Changes to a minibinder against a Sphingobacterium TPM domain-containing protein

The starting design is a 65-residue minibinder with two β-strands followed by helices, and it has no confidently predicted position on its target, a TPM domain-containing protein from Sphingobacterium. All structures and effects described here are computed predictions, and none has been confirmed by experiment.

Target sequence: MALNSEEQEKIVHAINVAENETSGEIRVVVENHCPDEVHDRATHYFSKLGMHKTTLKNGVLIYIALEDHKFSIIGDKGIHQRVESDFWNSTKDLMVAEFRVDRIVEGLVKGIEHAGKQLAKFFPREHDDINELPNDIVFGDR

Starting design: MKRVFALNQPGYAYFYFPGPGEELSEKNTKELIKLFEKYPEEFKKNNSKEEFEFLKKWYEEKKKQ

Here is the predicted structure of the unmutated complex.
């Protein structure tokens, strides 16, 4: 399963929209298959992409394995220290509703934009904020 | 069964979704069993009471198989 250029542009656009609302940094990793447990794989990419290097520790990784039907949302400790355990539930529910009917791009777009609104409550975008991480989609080798 | 099973932690979440009209795959089932055994208090703490009881019952049924 592959995302075409239009689909990729929709996802990147959603990231840009979300980051206009929050100082939090959002990245998306897409693979077809997850070779490990999903939490280990997502943590691997979080470290590999340097997402721990944000000033406020407010990086968010959305990882999805399209053909293995699993995904993860990982926030850094700046988020972990401020939120309740159910913080990602509403974002998850929006994403899963689309994923269950094989609308992967819509699920990612809705999830990304909702995550941005959730983050804005704790990490609002300031006028002079600098984007600390790239916004492009990362594709795994699998 | 069409429920997504989750391990939520503050700032972290891990979710499984079956394909359309399917139950979880055998691979995802084994992985979720392993995570539930590894993090039982996190599943209890981070899910609603209803979701946790469903997952716990699901887990017990899968262990009998």
């Amino acid at each position: 399963m592959a995302l075409n250029s239009e689909e990729q542009e929709k996802i990147v656009h959603a990231i840009n929209v979300a980051e206009n609302e929050t100082s939090g940094e959002i990245r998306v990793v897409v693979e077809n298959h997850c070779p490990d447990e999903v939490h280990d794989r997502a943590t691997h990419y979080f470290s590999k992409l340097g997402m721990h290097k944000t000033t406020l520790k407010n990086g968010v990784l959305i990882y999805i394995a399209l053909e293995d039907h699993k995904f993860s949302i990982i926030g850094d400790k700046g988020i972990h220290q401020r939120v309740e355990s159910d913080f990602w539930n509403s974002t998850k529910d929006l994403m899963v509703a689309e994923f269950r009917v094989d609308r992967i791009v819509e699920g990612l777009v809705k999830g990304i934009e909702h995550a941005g609104k959730q983050l804005a409550k704790f990490f609002p975008r300031e006028h002079d904020d600098i984007n600390e991480l790239p916004n492009d989609i990362v594709f795994g080798d699998r | 069964m069409k429920r997504v099973f989750a391990l939520n932690q503050p700032g972290y979440a891990y979710f499984y979704f079956p394909g359309p009209g399917e139950e979880l795959s055998e691979k995802n089932t084994k992985e979720l069993i392993k995570l539930f055994e590894k993090y039982p208090e996190e599943f209890k703490k981070n899910n609603s009471k209803e979701e946790f009881e469903f997952l716990k019952k699901w887990y017990e049924e899968k262990k009998k198989q």

Each mutant is built on and compared with the parent sequence, meaning the best design up to that point. Changes are always in the binder.

1. After F15→Q, the predicted affinity for the target is lower. An aromatic ring on the binder's second strand becomes a polar amide. Neither version docks convincingly, so there are no contacts to explain the drop, and the starting design remains the parent.

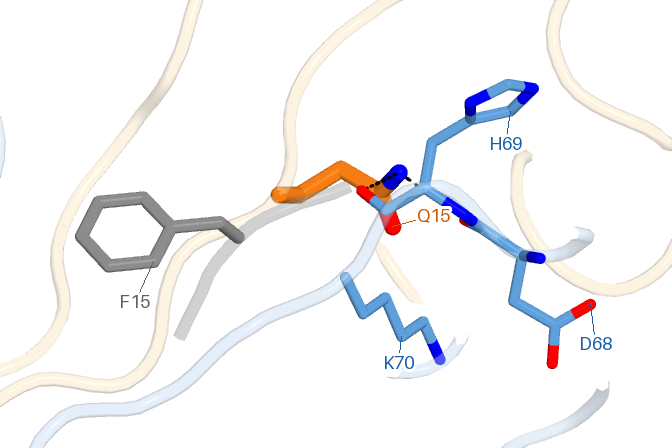
F15→Q near target D68, H69 and K70, with the old binder laid onto the new pose; in the close-ups the old side chain is gray, the new one orange and target residues blue. Only one of the repeated predictions is pictured each time, with dashes for its possible hydrogen bonds; the description keeps to bonds found in a majority of the models.

2. The computed affinity of the K2→E, V4→R, F17→T mutant, set against the parent sequence, comes out behind. These changes reverse a charge near the N-terminus, add one to the first strand and take a ring off the second. The pose is still uncertain, so the loss cannot be traced to any contact. None is kept.

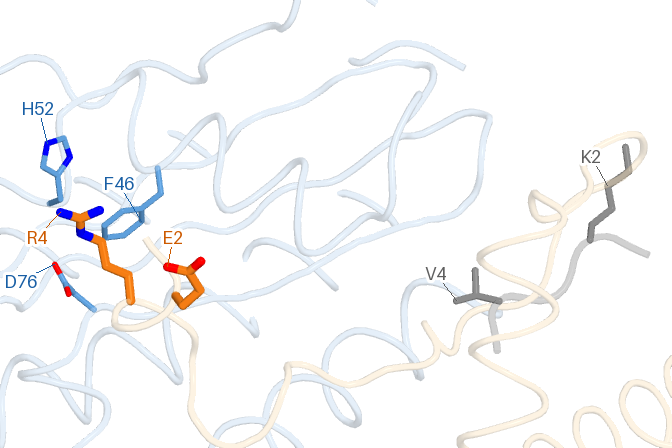
V4→R and K2→E near target F46, H52 and D76, with the old binder laid onto the new pose.

3. If Y12→K and F17→I are made, binding to the target is predicted to be poorer. The second strand gives up two aromatic side chains, again with no reliable pose in which to judge them. The parent stays.

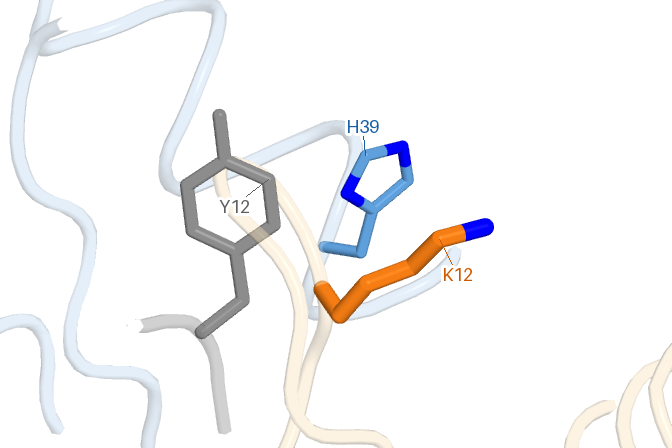
Y12→K beside target H39, with the old binder laid onto the new pose.

4. After K2→V, Y14→V and F17→W, the predicted affinity is higher, and the binder takes up a defined position. W17, on the second strand, forms a main-chain hydrogen bond with target H69 and packs against target I64, H69, K70, F71, F99 and R100. A broad indole plausibly suits this largely nonpolar patch between a target strand and helix. On the opposite face of the binder strand, V14 rests on target V38 and H39, while V2 makes no lasting contact. The three changes are carried forward together.

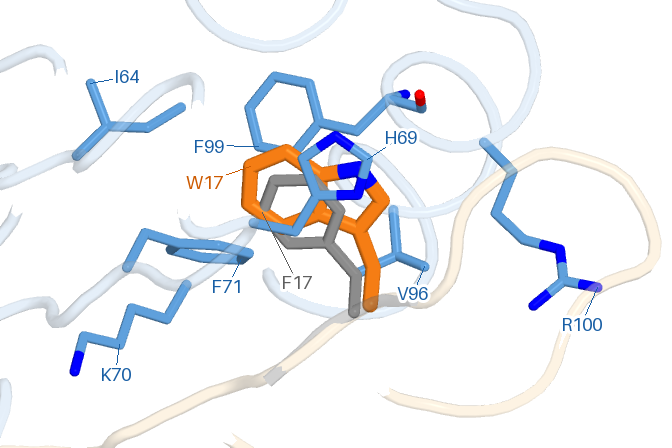
F17→W among target I64, H69, K70, F71, V96, F99 and R100.

5. The modelled affinity of the V2→K mutant comes out ahead of the parent's. The restored lysine lies against target R100, which the valine did not steadily reach. Both residues are positive, so the benefit presumably comes from the lysine's length or its effect on the loop rather than from charge pairing. K2 is kept, and the earlier gain evidently belongs to V14, W17 or both.

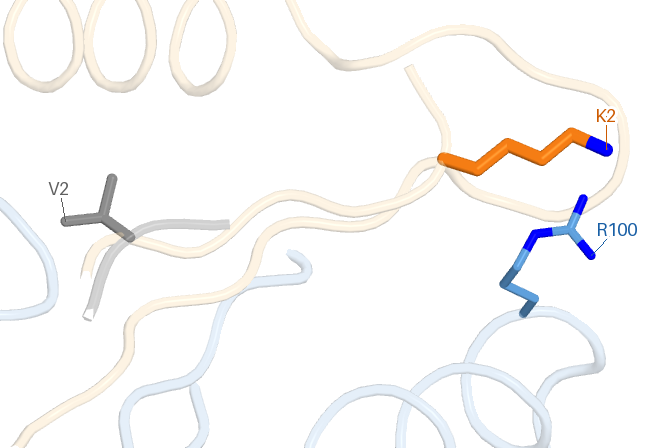
V2→K beside target R100, with the old binder laid onto the new pose.

6. If L7→V and Y16→E are made, binding is expected to be far poorer, and the defined pose disappears. In the parent, Y16 lies on target V38 and K70, whereas L7 has no stable target contact. Glutamate might seem a good partner for K70, but it offers no flat surface to pack on. The lost ring is a plausible cause, although shortening L7 could also disturb the binder's own fold. Both changes are dropped.

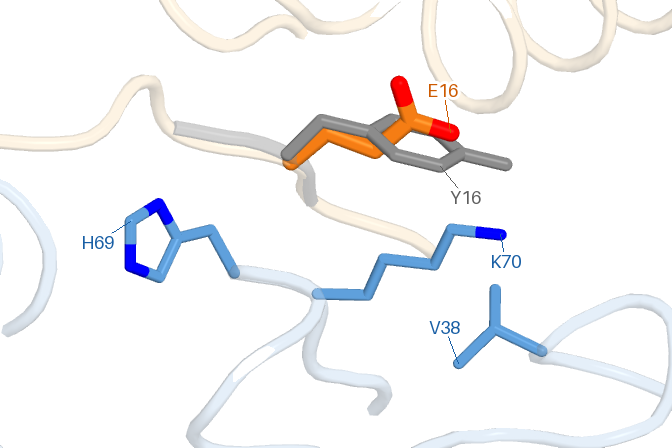
Y16→E with target V38, H69 and K70.

7. After K34→R and E51→D, the predicted affinity is much higher. Both changes preserve charge, and their own contacts do little to explain the gain. R34, in the first helix, only grazes target E37, as the lysine did, and D51, in the third, loses a marginal contact with target K92. Elsewhere, the backbone of K2 gains a hydrogen bond to target R100, N8 reaches target S85 and W17 reaches target V96, while Y16 leaves target V38. The binder may simply sit better as a whole. This mutant becomes the parent.

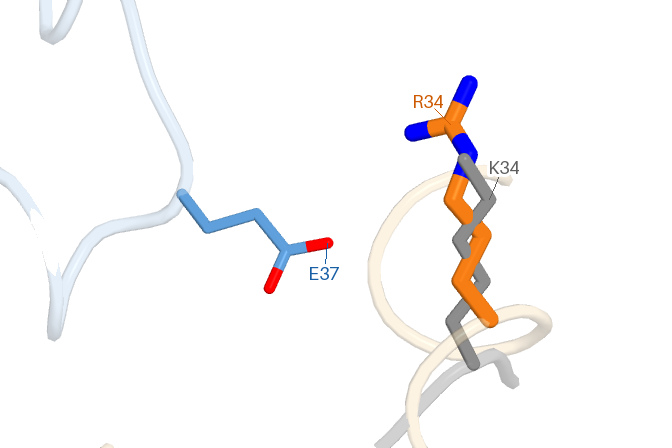
K34→R beside target E37.

8. The computed affinity of the V4→I, A13→M mutant falls behind that of the parent. On the first strand, I4 adds target F99 and R100 to the valine's contact with V96. M13 retains the alanine's backbone hydrogen bonds to target S72 and I73 and extends onto target F71, I73, W88 and K92. However, N8 leaves target S85, V14 leaves target H39 and F15 leaves target I73, although other contacts form. Enlarging both residues at once may shift the strands unfavorably, but the contacts give no clear answer. The parent is unchanged.

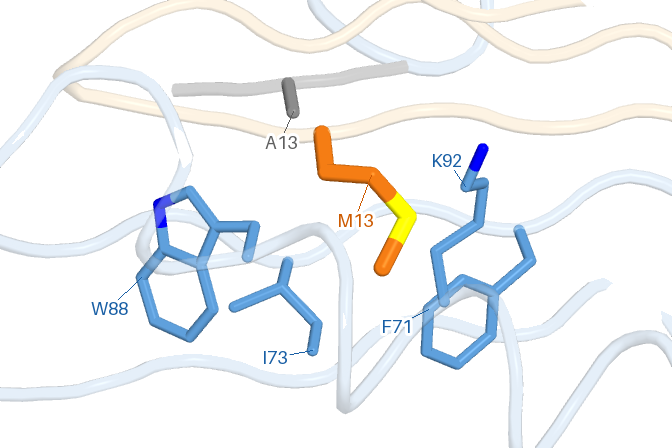
A13→M with target F71, I73, W88 and K92.

9. If Y12→L and E31→A are made, the prediction is for much poorer binding. L12 still touches target H39 and I74, as the tyrosine did. E31, in the first helix, had a salt bridge to target K70 and a hydrogen bond to the backbone of target V38, despite lying close to the like charge of target E37. Alanine forms neither bond, and binder K27 also loses target D68. Removing the acid may loosen this helix's hold, though leucine may also fit less well than a ring. Neither change is retained.

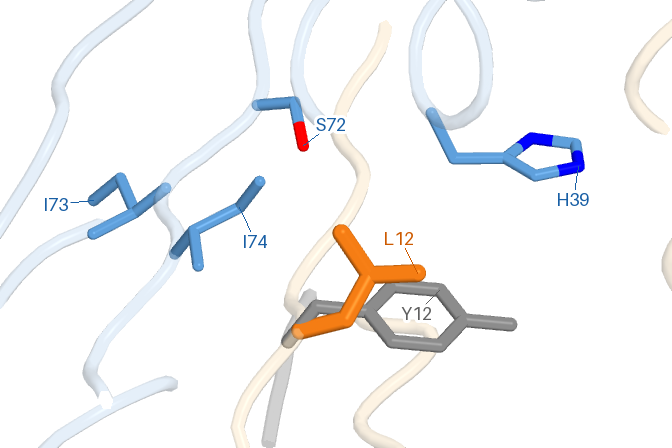
Y12→L with target H39, S72, I73 and I74.

10. After G11→Q and G19→L, the modelled affinity is far lower. These glycines sit in the loops at either end of the second strand. Q11 preserves the main-chain hydrogen bond with target G75 and adds contact with target H80. L19 packs against target H69 but loses the glycine's backbone hydrogen bond to it. Glycine allows backbone angles that are costly for other residues, so one or both loops may be strained. The parent stays.

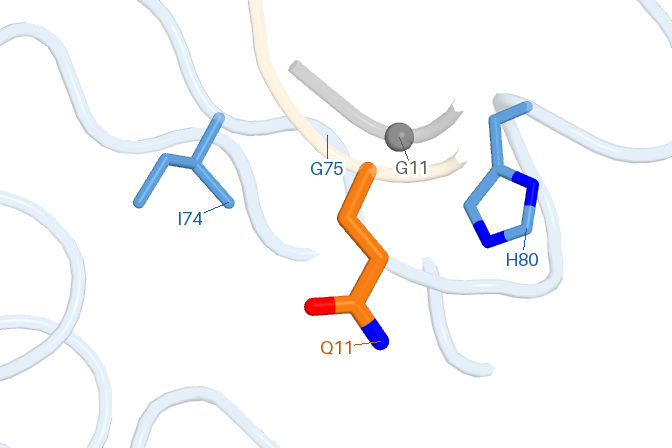
G11→Q with target I74, G75 and H80.

11. Set against the parent, the predicted affinity of the V4→S, G11→L, F15→I mutant comes out far behind. S4 still touches target V96, with less nonpolar surface to offer, and L11 keeps the bond to target G75 while meeting target D76 and H80. I15 holds its main-chain bond to target F71 and its packing on F71 and K92, but loses the phenylalanine's reach to target I73 and W88. N8 also lets go of target S85 and N89. Thinner hydrophobic packing is a reasonable explanation, though the three effects cannot be separated. All are discarded.

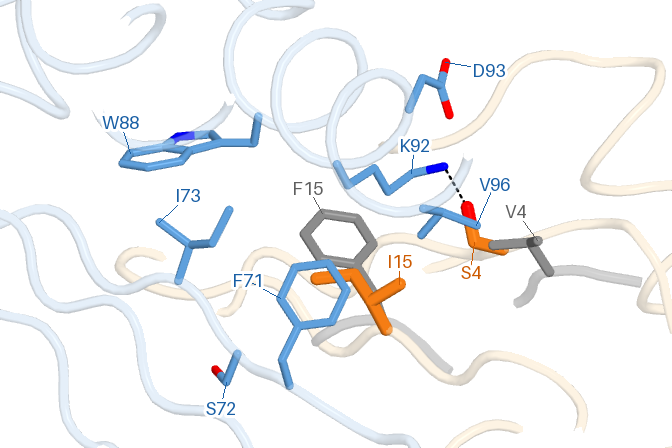
F15→I and V4→S with target F71, S72, I73, W88, K92, D93 and V96.

12. If N8→R and G19→N are made, binding is predicted to be much poorer. N8, on the first strand, touched target S85 and hydrogen-bonded to target N89; arginine gives up both and lies on target W88. N19, like the leucine before it, trades the backbone hydrogen bond to target H69 for packing. A short amide probably suits position 8 better, and position 19 may favor glycine, but either change could account for the loss. The parent is retained.

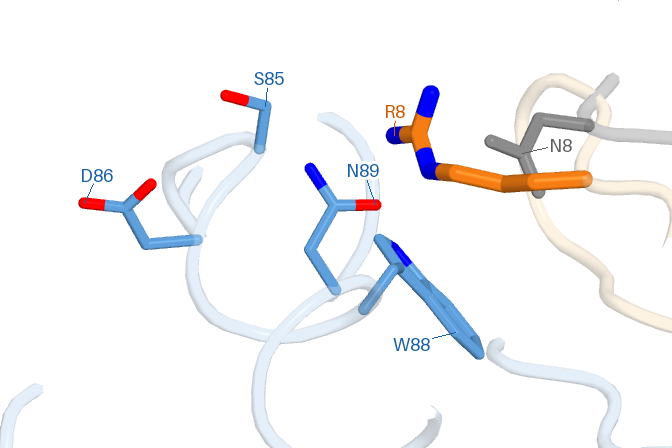
N8→R with target S85, D86, W88 and N89.

13. After F15→H and R34→M, the computed affinity is far lower. Like isoleucine, H15 stays on target F71 and K92 but misses I73 and W88, suggesting that a smaller, more polar ring fills this site poorly. M34 loses the arginine's light touch on the acidic target residue E37. A new salt bridge from binder E22 to target R100 evidently does not compensate, and both changes are set aside.

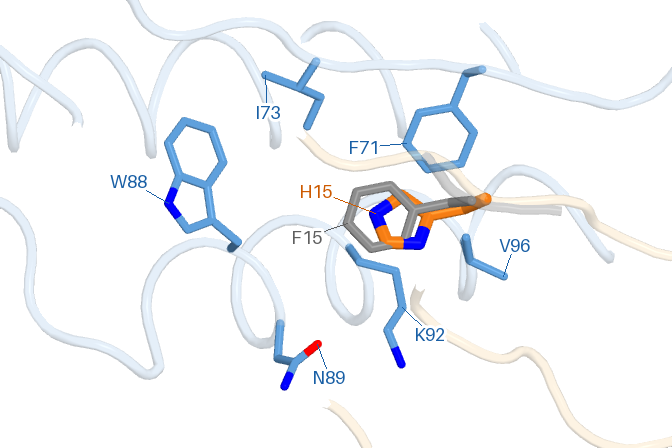
F15→H with target F71, I73, W88, N89, K92 and V96.

14. The predicted affinity of the A13→M, P18→K mutant comes out ahead of the parent's. M13 again reaches target F71, I73, W88 and K92, with F15 yielding I73 and K92. K18 has no steady contact, where proline brushed target H69 and R100. At the N-terminus, M1 now packs on target R100, and K2 gains a main-chain bond with R100 and contact with target D102. Methionine makes the same contacts as in mutant 8, so the different result seems to depend on the accompanying change: keeping V4 may leave room, or removing proline may relax the strand's end. Both changes enter the parent sequence.

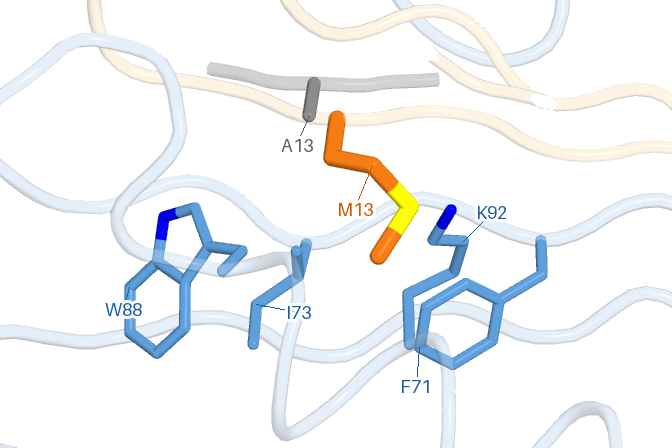
A13→M with target F71, I73, W88 and K92.

15. If A6→G and R34→E are made, binding is expected to be poorer. Glycine removes the methyl group that rested on target K92 and may make the first strand more flexible. R34 forms a salt bridge with target E37 in the current parent, and glutamate replaces that attraction with a like charge and no stable contact. F15 also slips off target M95 and F99. Either change could contribute, and neither is kept.

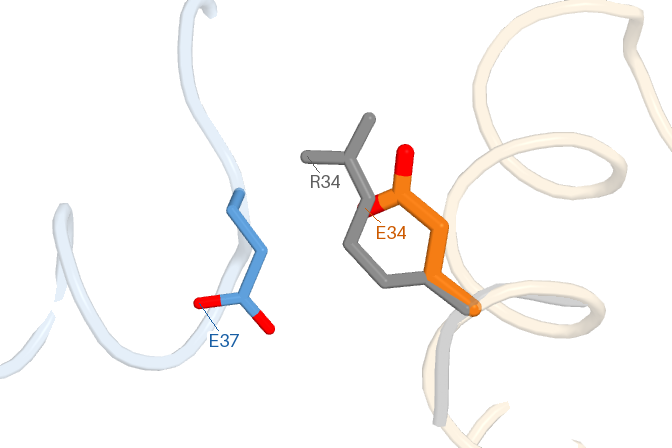
R34→E beside target E37.

16. After E31→Y, R34→Y and D51→W, the predicted affinity is much lower, and the binder no longer docks reliably. In the parent, these helical residues form salt bridges with target K70, E37 and R100, respectively. Bulky neutral rings remove all three pairings at once and probably suit this charged rim poorly, though they might also upset the binder's helices. The parent stands.

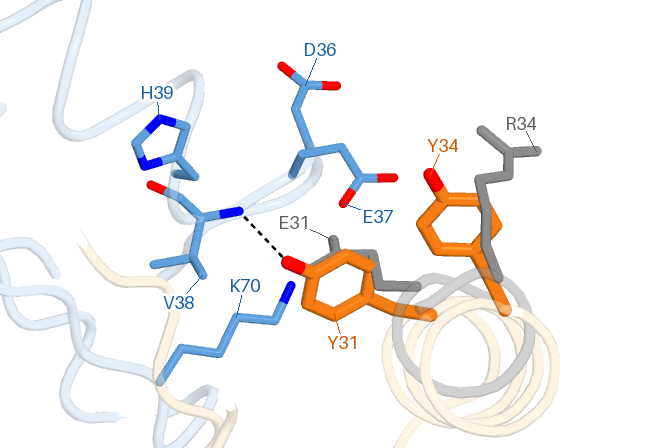
E31→Y and R34→Y with target D36, E37, V38, H39 and K70.

17. The modelled affinity of the Y12→K, W17→L mutant trails that of the parent. K12 touches target H39 but loses I74. L17 keeps the main-chain bond to target H69 and packs on target F71 and F99, but gives up the tryptophan's packing on I64, H69 and K70. The strand pairing survives, so the loss probably reflects less side-chain coverage at one or both positions. Both changes are dropped.

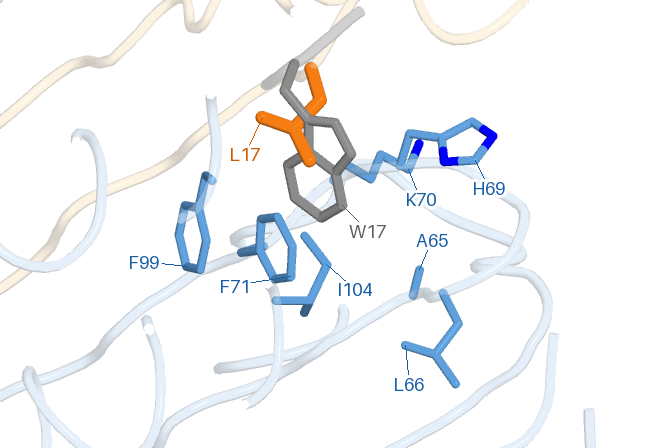
W17→L with target A65, L66, H69, K70, F71, F99 and I104.

18. If M13→Q is made, binding is predicted to be far poorer. Glutamine keeps the backbone bonds to target S72 and I73 and still touches target W88, but loses the packing on target F71, I73 and K92. The two side chains are similar in length, so this single change suggests that the pocket disfavors a polar amide. Methionine stays.

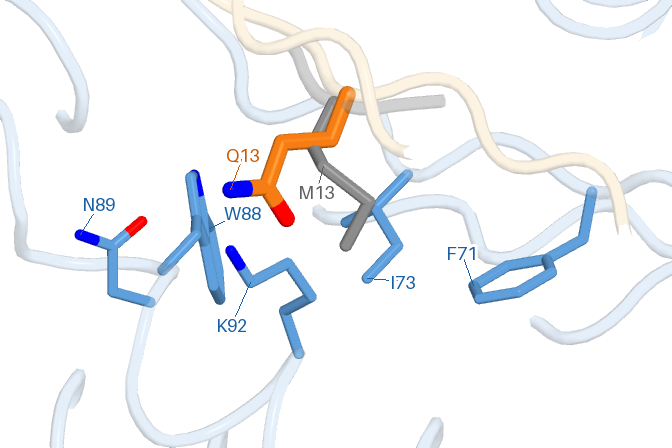
M13→Q with target F71, I73, W88, N89 and K92.

19. After N8→Q, G11→D and E31→D, the predicted affinity is about the same. Q8 maintains the hydrogen bond to target N89 and adds one to the backbone of target S85. D11 keeps the bond to target G75 and touches target H80, so glycine is not indispensable here. The shorter D31 remains against target E37 but loses the salt bridge to target K70, and the bridge from R34 to target E37 also goes. Either these two bridges matter little or the new contacts offset them. The parent is kept.

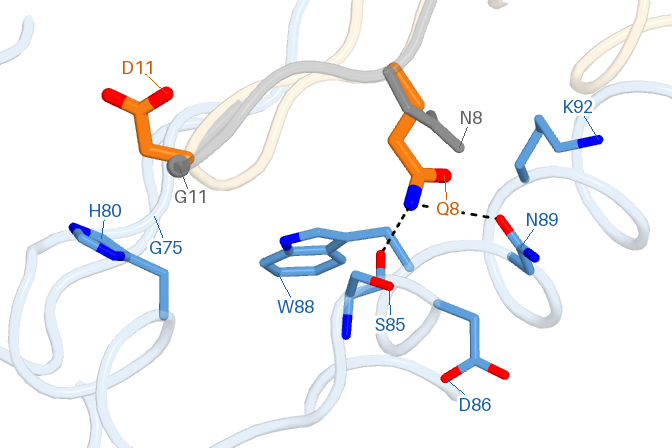
N8→Q and G11→D with target G75, H80, S85, D86, W88, N89 and K92.

The best design overall is mutant 14, which differs from the start by A13→M, Y14→V, F17→W, P18→K, K34→R and E51→D. It has a confidently modelled interface and is predicted to bind far better than the starting design.

Final design: MKRVFALNQPGYMVFYWKGPGEELSEKNTKELIRLFEKYPEEFKKNNSKEDFEFLKKWYEEKKKQ

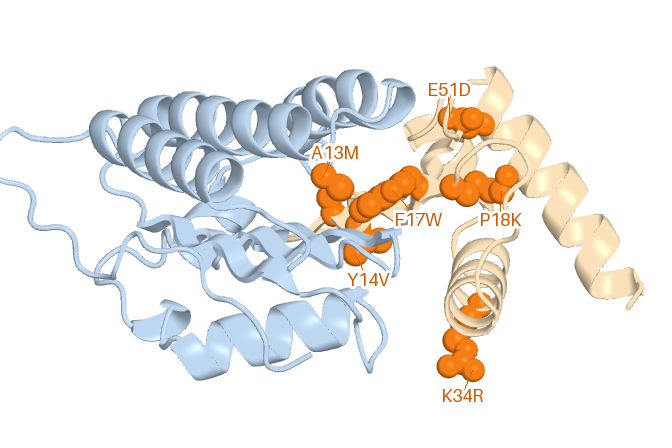
The whole final complex, with the target pale blue, the binder pale orange and the side chains that differ from the start shown as orange spheres.

For this target, the predictions favor a binder strand that pairs along the target's own, with main-chain bonds from binder positions 11, 13, 15 and 17 to target G75, I73, F71 and H69. One face should carry large nonpolar side chains: methionine at 13 against target F71, I73 and W88, phenylalanine at 15 against target F71, M95 and F99, and tryptophan at 17 against target I64 and F99. On the other face, Y12, V14 and Y16 cover target V38, H39, K70 and I74. The first strand does best with compact V4 and A6 against target V96 and K92, and an amide at 8 for target N89.

Around that core, the favored residues are lysine at 2, near target R100 and D102, an acid at 31, arginine at 34 facing target E37, and aspartate at 51 facing target R100, although not every salt bridge appears essential. The clearest thing to avoid is a polar amide at 13. Mostly from mutants with several changes, the predictions also argue against shrinking the aromatics at 12, 15, 16 and 17, replacing G19, and exchanging the charged helical residues for bulky rings.